Q: What chemical problem does this site on the PIN domain-containing protein pose?

A: Its largely helical surface mixes aromatic and aliphatic side chains with lysines, arginines and glutamates. A binder has to cover the greasy parts while accommodating the charges beside them. All structures and binding changes here are computed, with no measurement to confirm them.

Q: We begin with a 94-residue minibinder.

Target: MRYVIDSYAWLEYFMGTVAGMKVKEIIDSIDYEKLTPTICVAEIYAKVLRVEGSEKAELQRAFIKSRSALIPLTEKIAVEAARIDVEMKRKIPGWGMTDSIVLSTARIKKAKVLTGDEHFQNLPETEFIKQRKSS

Starting binder: MKIELKNGRLKFVKSVDDDDIFASVEIEKDDKYYQIAMEADREEGEVVVLGFEFIDGGFKLELLLRKTLKISKDEFSEESLKEIFKKFVKEFLQ

Here is the predicted structure of the unmutated complex.
């Protein structure tokens, strides 16, 4: 099984949240292929640099590289992301181009998306990491 | 909740875009888990090595070591960089 791990999932992992425990289970397993789109590296690095500084940002970047394969925004992924973006912005309020790039990467790599972003919650490619509402 | 980390797990990969090289090894020693990571930047002629520990059940990373080296163009090869990396790993584990 292949997983595209997005920024949301990585950040939950590094924060050690309940949702992060599900991410840890997948990241630690040798049975899964873990893929990280480089746009997600940019998002994670920017947030960690702002909040925690360059040392922590470099450390987390090194860890992401050790536990996953980085997937660049190739022309093929970009064109498919554009198609996804046009479709999904009609259906889901707040859908962004980054979401399109993540989903495009997952579809082309035949992977599921590991995320807690509610934009993805009902997509067939999604492995959702947040607990469902129990009420 | 225990991470199953294999002693001596090694990753050595070349970047497709810029020929930079990344290496890492994950190590268990005395019931603690560590990672040593090296990134070699061809353009800067520079190697950065990070050594860190997994804490809080493997969720958090604590930096224990950072080293930066200048290297010559002759040293920027897979064979030379593997030897440099092995040297740092041995020094970290002593």
């Amino acid at each position: 099984m292949r997983y595209v791990i997005d920024s949301y999932a990585w950040l939950e992992y590094f924060m050690g949240t309940v949702a992060g425990m599900k991410v840890k289970e997948i990241i630690d397993s040798i049975d899964y292929e873990k893929l990280t789109p480089t746009i997600c590296v940019a998002e994670i690095y920017a947030k960690v640099l702002r909040v925690e500084g360059s040392e922590k940002a470099e450390l987390q970047r090194a860890f992401i590289k050790s536990r996953s394969a980085l997937i660049p925004l190739t022309e093929k992924i970009a064109v498919e992301a554009a198609r996804i973006d046009v479709e999904m912005k009609r259906k889901i309020p707040g859908w962004g181009m980054t979401d399109s790039i993540v989903l495009s990467t997952a579809r082309i790599k035949k992977a599921k998306v590991l995320t807690g972003d509610e934009h993805f919650q009902n997509l067939p490619e999604t492995e959702f990491i947040k607990q469902r509402k129990s009420s | 909740m225990k991470i199953e980390l294999k002693n001596g797990r090694l990753k050595f990969v070349k970047s497709v875009d810029d020929d930079d090289i990344f290496a890492s090894v994950e190590i268990e020693k005395d019931d603690k888990y560590y990672q040593i990571a090296m990134e070699a930047d061809r353009e800067e002629g520079e190697v950065v090595v990070l050594g860190f520990e997994f804490i809080d059940g493997g969720f958090k990373l604590e930096l224990l070591l950072r080293k930066t080296l200048k290297i010559s163009k002759d040293e920027f090869s897979e064979e030379s960089l593997k030897e440099i990396f092995k040297k740092f790993v041995k020094e970290f584990l002593q």

Replacements are always in the binder, and the baseline is the best design so far. How does M1K/F52M affect recognition of the target?

A: Predicted recognition is essentially the same, so the baseline stays. Binder M1 only grazes target M21 and K24, and lysine finds no lasting partner. On the fourth strand, M52 rests against target L59 as F52 does, suggesting that this contact needs no ring.

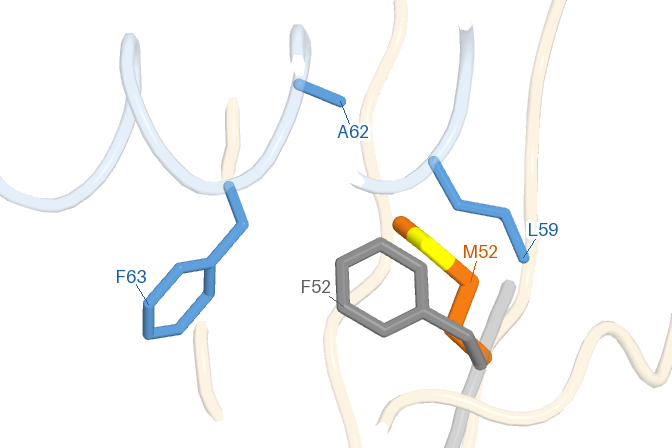
F52M beside target L59, A62 and F63, with the old side chain gray, the new one orange and target residues blue. Only one of the repeated predictions is pictured each time, with dashes for its possible hydrogen bonds; a bond that most other predictions lack is treated as absent in the text.

Q: Should K11N/F54E be avoided?

A: Yes, predicted binding drops sharply. Binder K11 hydrogen-bonds to the target backbone at K65 and S68, while binder F54 lies against target F63. The variant cannot be placed reliably. Asparagine may be too short, and glutamate brings charge to a nonpolar contact; either could be responsible.

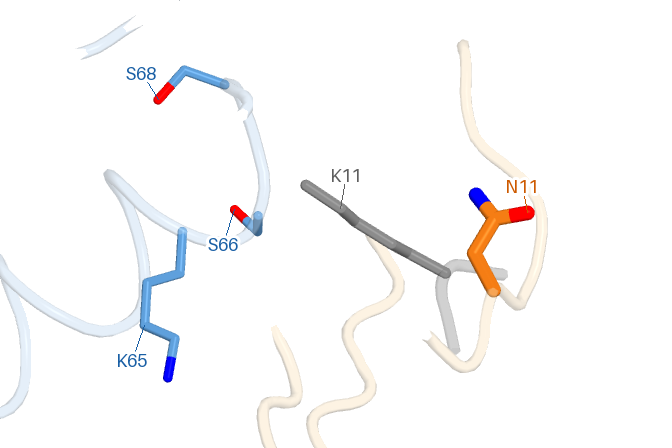
K11N laid onto the earlier pose, near target K65, S66 and S68.

Q: Imagine the baseline with only L5Q/L63F changed. How would affinity compare?

A: Predicted affinity is lower, and the variant is dropped. Binder L5, in a loop, merely brushes target R67, but L63 on the fifth strand sits against target E55 and L59. A ring may fit poorly there, though no dependable pose emerges to show it.

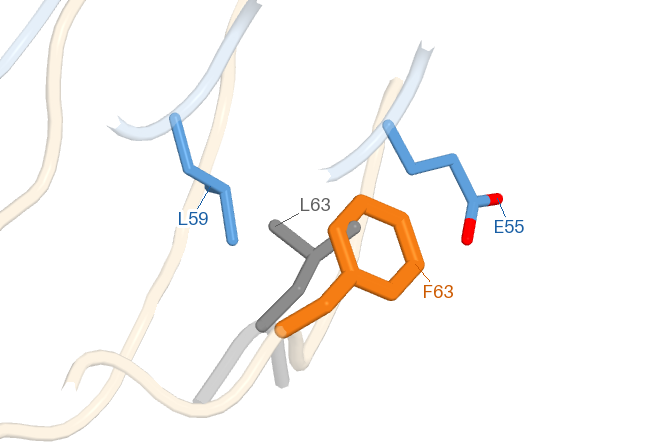
L63F beside target E55 and L59.

Q: Could you help me understand the effect of L50F/L63Y on recognition?

A: Predicted recognition suffers badly, so neither is kept. Binder L50 lightly touches target E58, L59 and A62, meaning both leucines border the same helix. Two aromatic rings might crowd it, but the variant's placement is uncertain.

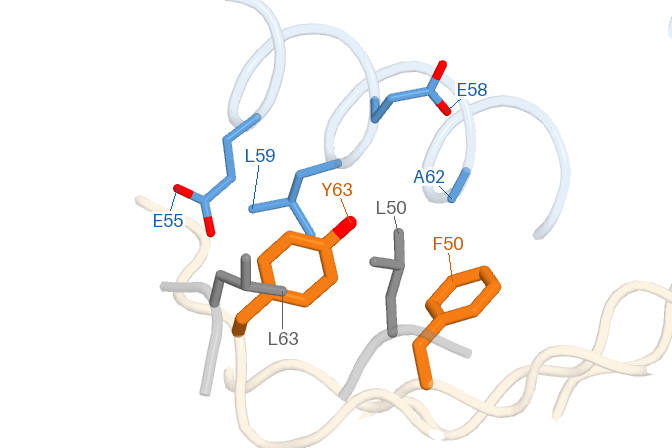
L63Y and L50F near target E55, E58, L59 and A62.

Q: Should M1R/G57F be avoided?

A: No, it boosts predicted binding and becomes the baseline. Binder R1 has no lasting contact. In a binder loop, G57 scarcely reaches target K24, whereas F57 lies against it and takes over from binder G58 a backbone hydrogen bond to target Y13. Binder F59 lets go of both target residues. A ring covering lysine's hydrocarbon stem plausibly helps, though the replacements are not separated.

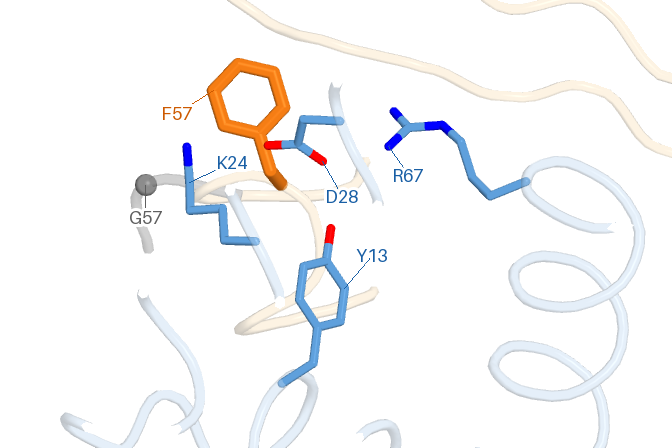
G57F near target Y13, K24, D28 and R67, with the old binder laid onto the new pose.

Q: How would affinity compare with F22L/L63M?

A: It is predicted to be much lower, and the baseline stands. Binder F22, on the second strand, covers target K65 and S66. Leucine offers less surface, and methionine at 63 is floppier than leucine. Without a trustworthy pose, both explanations remain guesses.

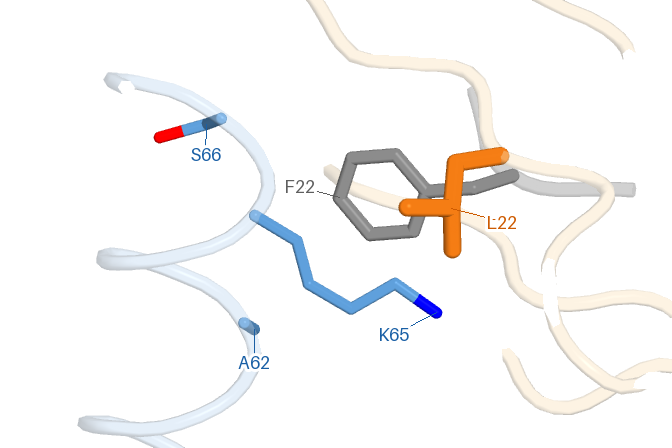
F22L laid onto the earlier pose, near target A62, K65 and S66.

Q: I wonder what D17S/E39D does to recognition.

A: It looks essentially the same in the prediction, so neither is adopted. Binder loop position 17 makes no steady contact either way. On the third strand, D39 keeps E39's salt bridges to target R61 and K65, so a shorter acid apparently suffices.

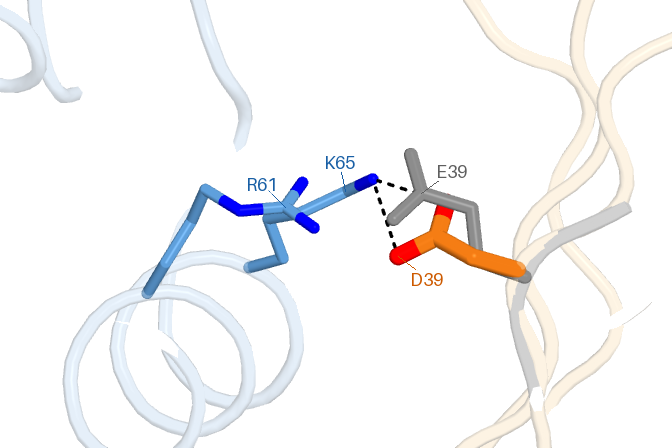
E39D beside target R61 and K65.

Q: Should N7Q/E39S be avoided?

A: Yes, predicted binding falls steeply, with no convincing pose. Binder N7 has no regular target partner, whereas serine at 39 removes the charge that pairs with target R61 and K65. That loss is the likelier cause, although it is not isolated.

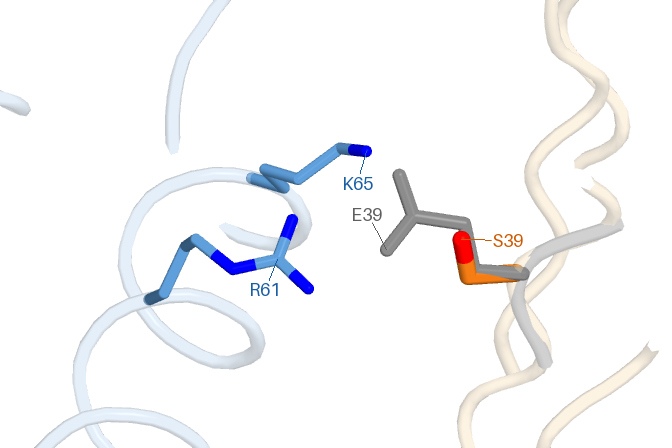
E39S laid onto the earlier pose, near target R61 and K65.

Q: Imagine a version differing only by D20S/K60P. How would it compare?

A: It has higher predicted affinity and becomes the baseline. Neither binder strand position touches the target steadily, before or after, so contacts do not explain the gain. Proline restricts the backbone and might help shape the fifth strand.

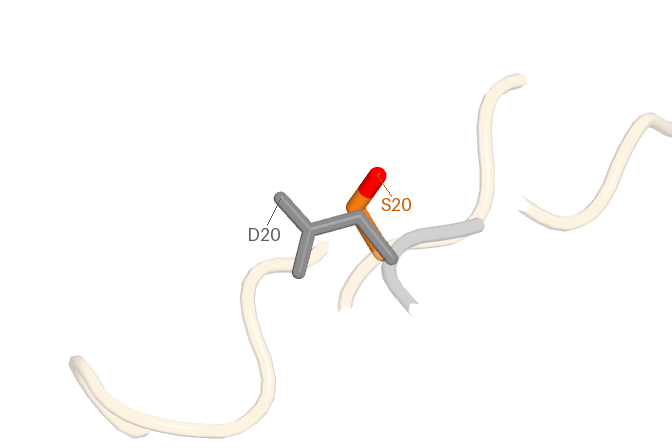
D20S, with no target residue close enough to draw.

Q: What effect does E39D/L63I have on recognition?

A: Predicted recognition is about the same, leaving the baseline in place. Binder D39 pairs with target K65 but no longer R61. Binder I63 preserves the packing on target E55 and L59, suggesting that another branched aliphatic side chain suits this spot.

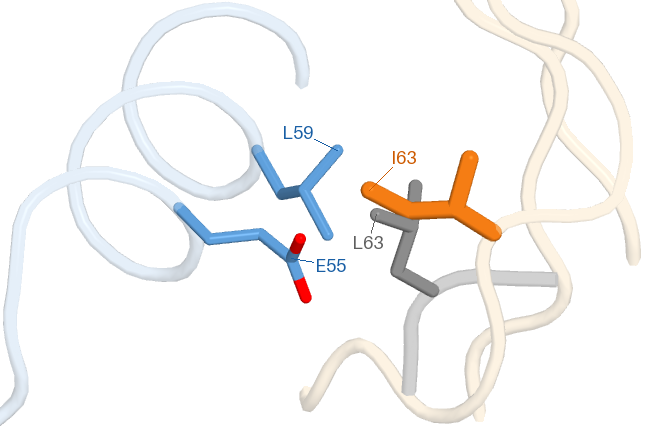
L63I beside target E55 and L59.

Q: Should L50Q/E62N be avoided?

A: Yes, predicted binding is far weaker. In this baseline, binder L50 leans on target E58, while binder E62 only skims target L59. Glutamine could disrupt nonpolar packing or the binder's own sheet, but the pose is too uncertain to tell.

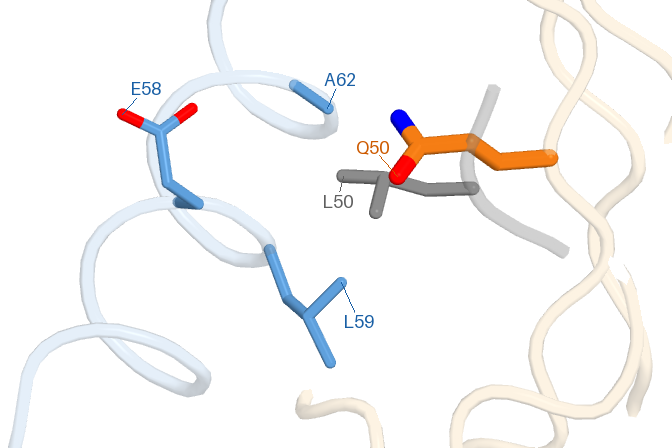
L50Q near target E58, L59 and A62.

Q: How would a version with A37I/L61R compare in affinity?

A: Predicted affinity is much lower, so it is discarded. Binder I37 meets target A62 more fully than alanine does. However, binder L61 nestles against target F14, L59 and Q60, with a backbone hydrogen bond to target K56, and arginine sustains none of this. Charge probably suits that greasy patch poorly.

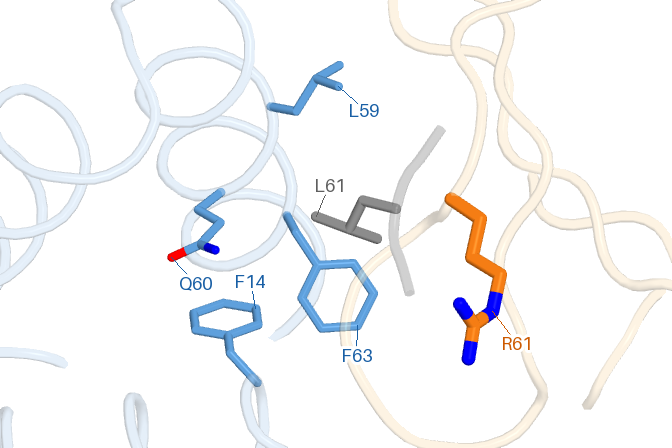
L61R near target F14, L59, Q60 and F63.

Q: Can you explain how F52W/F57M affects recognition?

A: Predicted recognition suffers, and the baseline holds. Binder W52 adds target F63 to its contacts with L59 and A62, while binder M57 leaves target K24 for M21. Binder L50, F59 and L61 also lose some packing. Tryptophan may displace its neighbours, or methionine may substitute poorly for the ring.

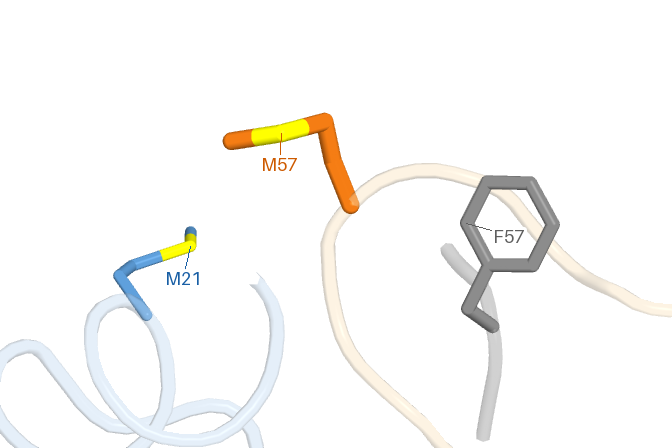
F57M beside target M21, with the old binder laid onto the new pose.

Q: Should A37S/F57L be avoided?

A: Yes, predicted binding drops a long way. Binder S37, like alanine, hardly meets target A62. The pose shifts: binder L57 lands on target F63 instead of K24, and binder K11 loses its hydrogen bonds to the target backbone. The ring at 57 may help hold the binder in register.

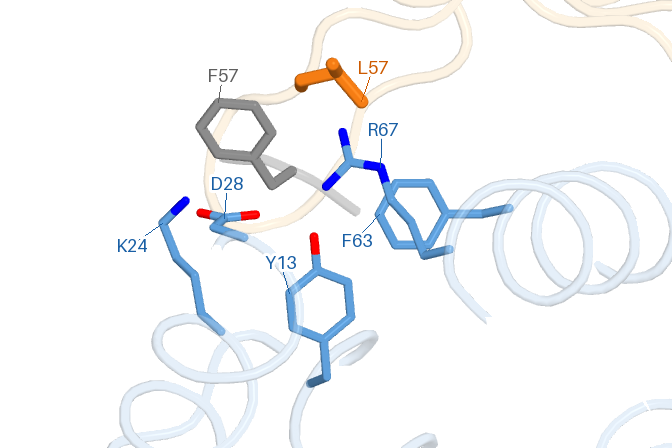
F57L with target Y13, K24, D28, F63 and R67.

Q: Imagine changing only D56E/F57G. What happens to affinity?

A: It is predicted to be far lower, and neither is retained. Binder D56 forms a salt bridge with target K24, which the longer glutamate fails to keep. Binder G57 offers that lysine a backbone hydrogen bond but no side chain to rest on. Losing both ion pair and packing probably explains the fall.

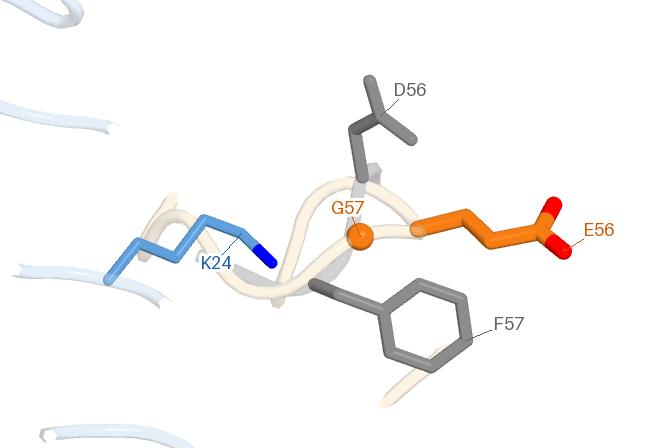
F57G and D56E near target K24, with the old binder laid onto the new pose.

Q: I wonder how Q35L/K82R affects recognition.

A: Predicted recognition improves, making this the baseline. On the third strand, binder Q35 hydrogen-bonds to target S66; leucine instead packs against target S66 and F63. Binder P60 now also meets target K56 and L59, though some packing elsewhere is lost. Helical position 82 of the binder stays off the interface, so nonpolar coverage by L35 is the likelier contributor.

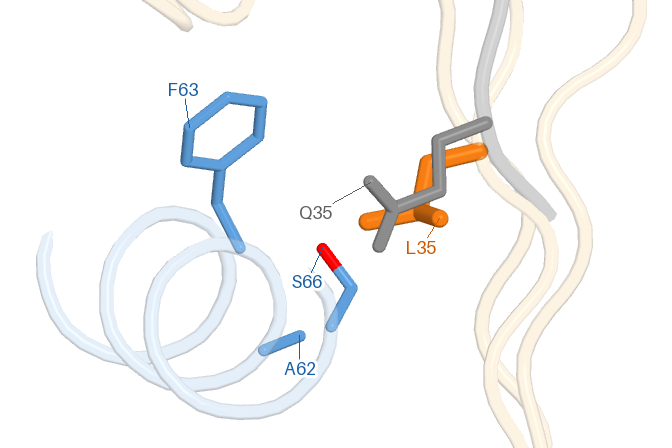
Q35L near target A62, F63 and S66.

Q: Should K2R/F59A be avoided?

A: Yes, predicted binding drops. Binder position 2 has no steady contact either way. Binder F59 lies along target K56, while alanine only grazes target Y13 and F14, and the salt bridge from binder R66 to target E58 disappears. Losing the ring seems the probable cause.

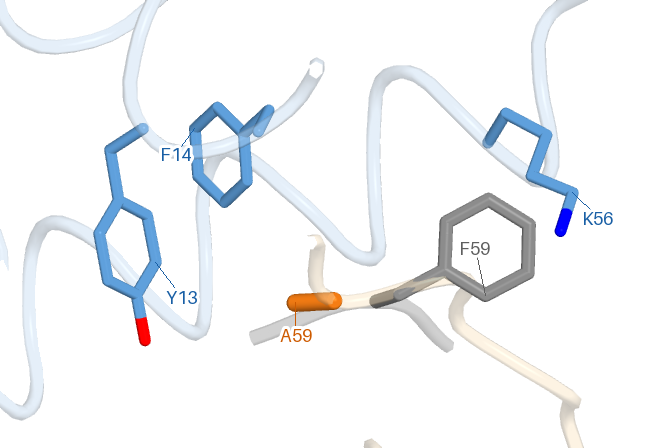
F59A near target Y13, F14 and K56.

Q: How would affinity compare with K2R/E39D?

A: Predicted affinity is roughly unchanged, so the baseline stays. Binder R2 again finds no partner, and D39 holds target K65 while releasing R61. K2R appears harmless here, which strengthens the case against F59A.

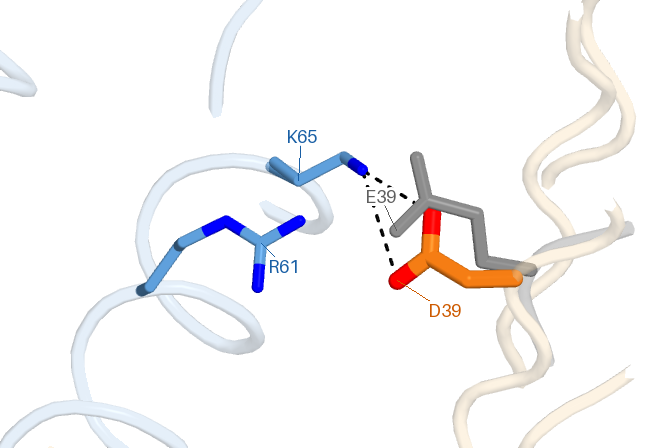
E39D near target R61 and K65.

Q: Which design is best overall?

A: The one carrying M1R/D20S/Q35L/G57F/K60P/K82R. It is predicted to bind far better than the start, with a confidently modelled interface.

Final binder: RKIELKNGRLKFVKSVDDDSIFASVEIEKDDKYYLIAMEADREEGEVVVLGFEFIDFGFPLELLLRKTLKISKDEFSEESLREIFKKFVKEFLQ

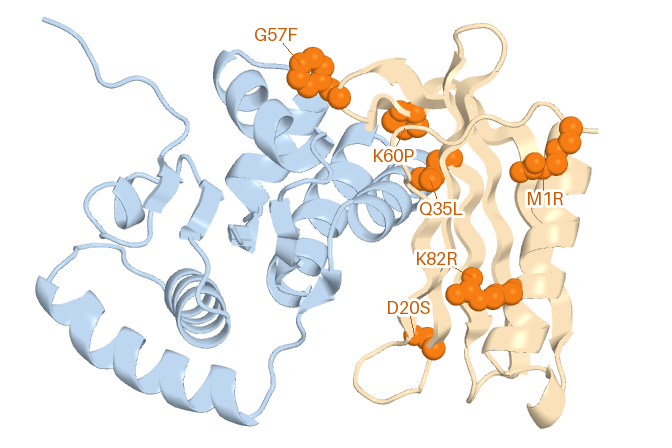
The final complex, with the target pale blue, the binder pale orange and side chains that differ from the start as orange spheres.

Q: What does this target want from a binder?

A: The predictions favor a nonpolar sheet face against the helix bearing target L59 and F63. That means binder L35, F54 and P60, leucine at 50 and 61, phenylalanine or methionine at 52, and leucine or isoleucine at 63. They also favor phenylalanines at binder 22, 57 and 59, lying against target K65, K24 and K56 respectively.

Around these, they favor an acid at binder 39 for target R61 and K65, binder D56 for target K24, and binder K11 for the target backbone. Binder E26 and R66 add modelled salt bridges to target R67 and E58.

They disfavor charged or polar side chains in the greasy centre, rings at 63, loss of the acid at 39, and smaller residues at 57 or 59. Since replacements come in pairs, these single-position preferences remain inferences.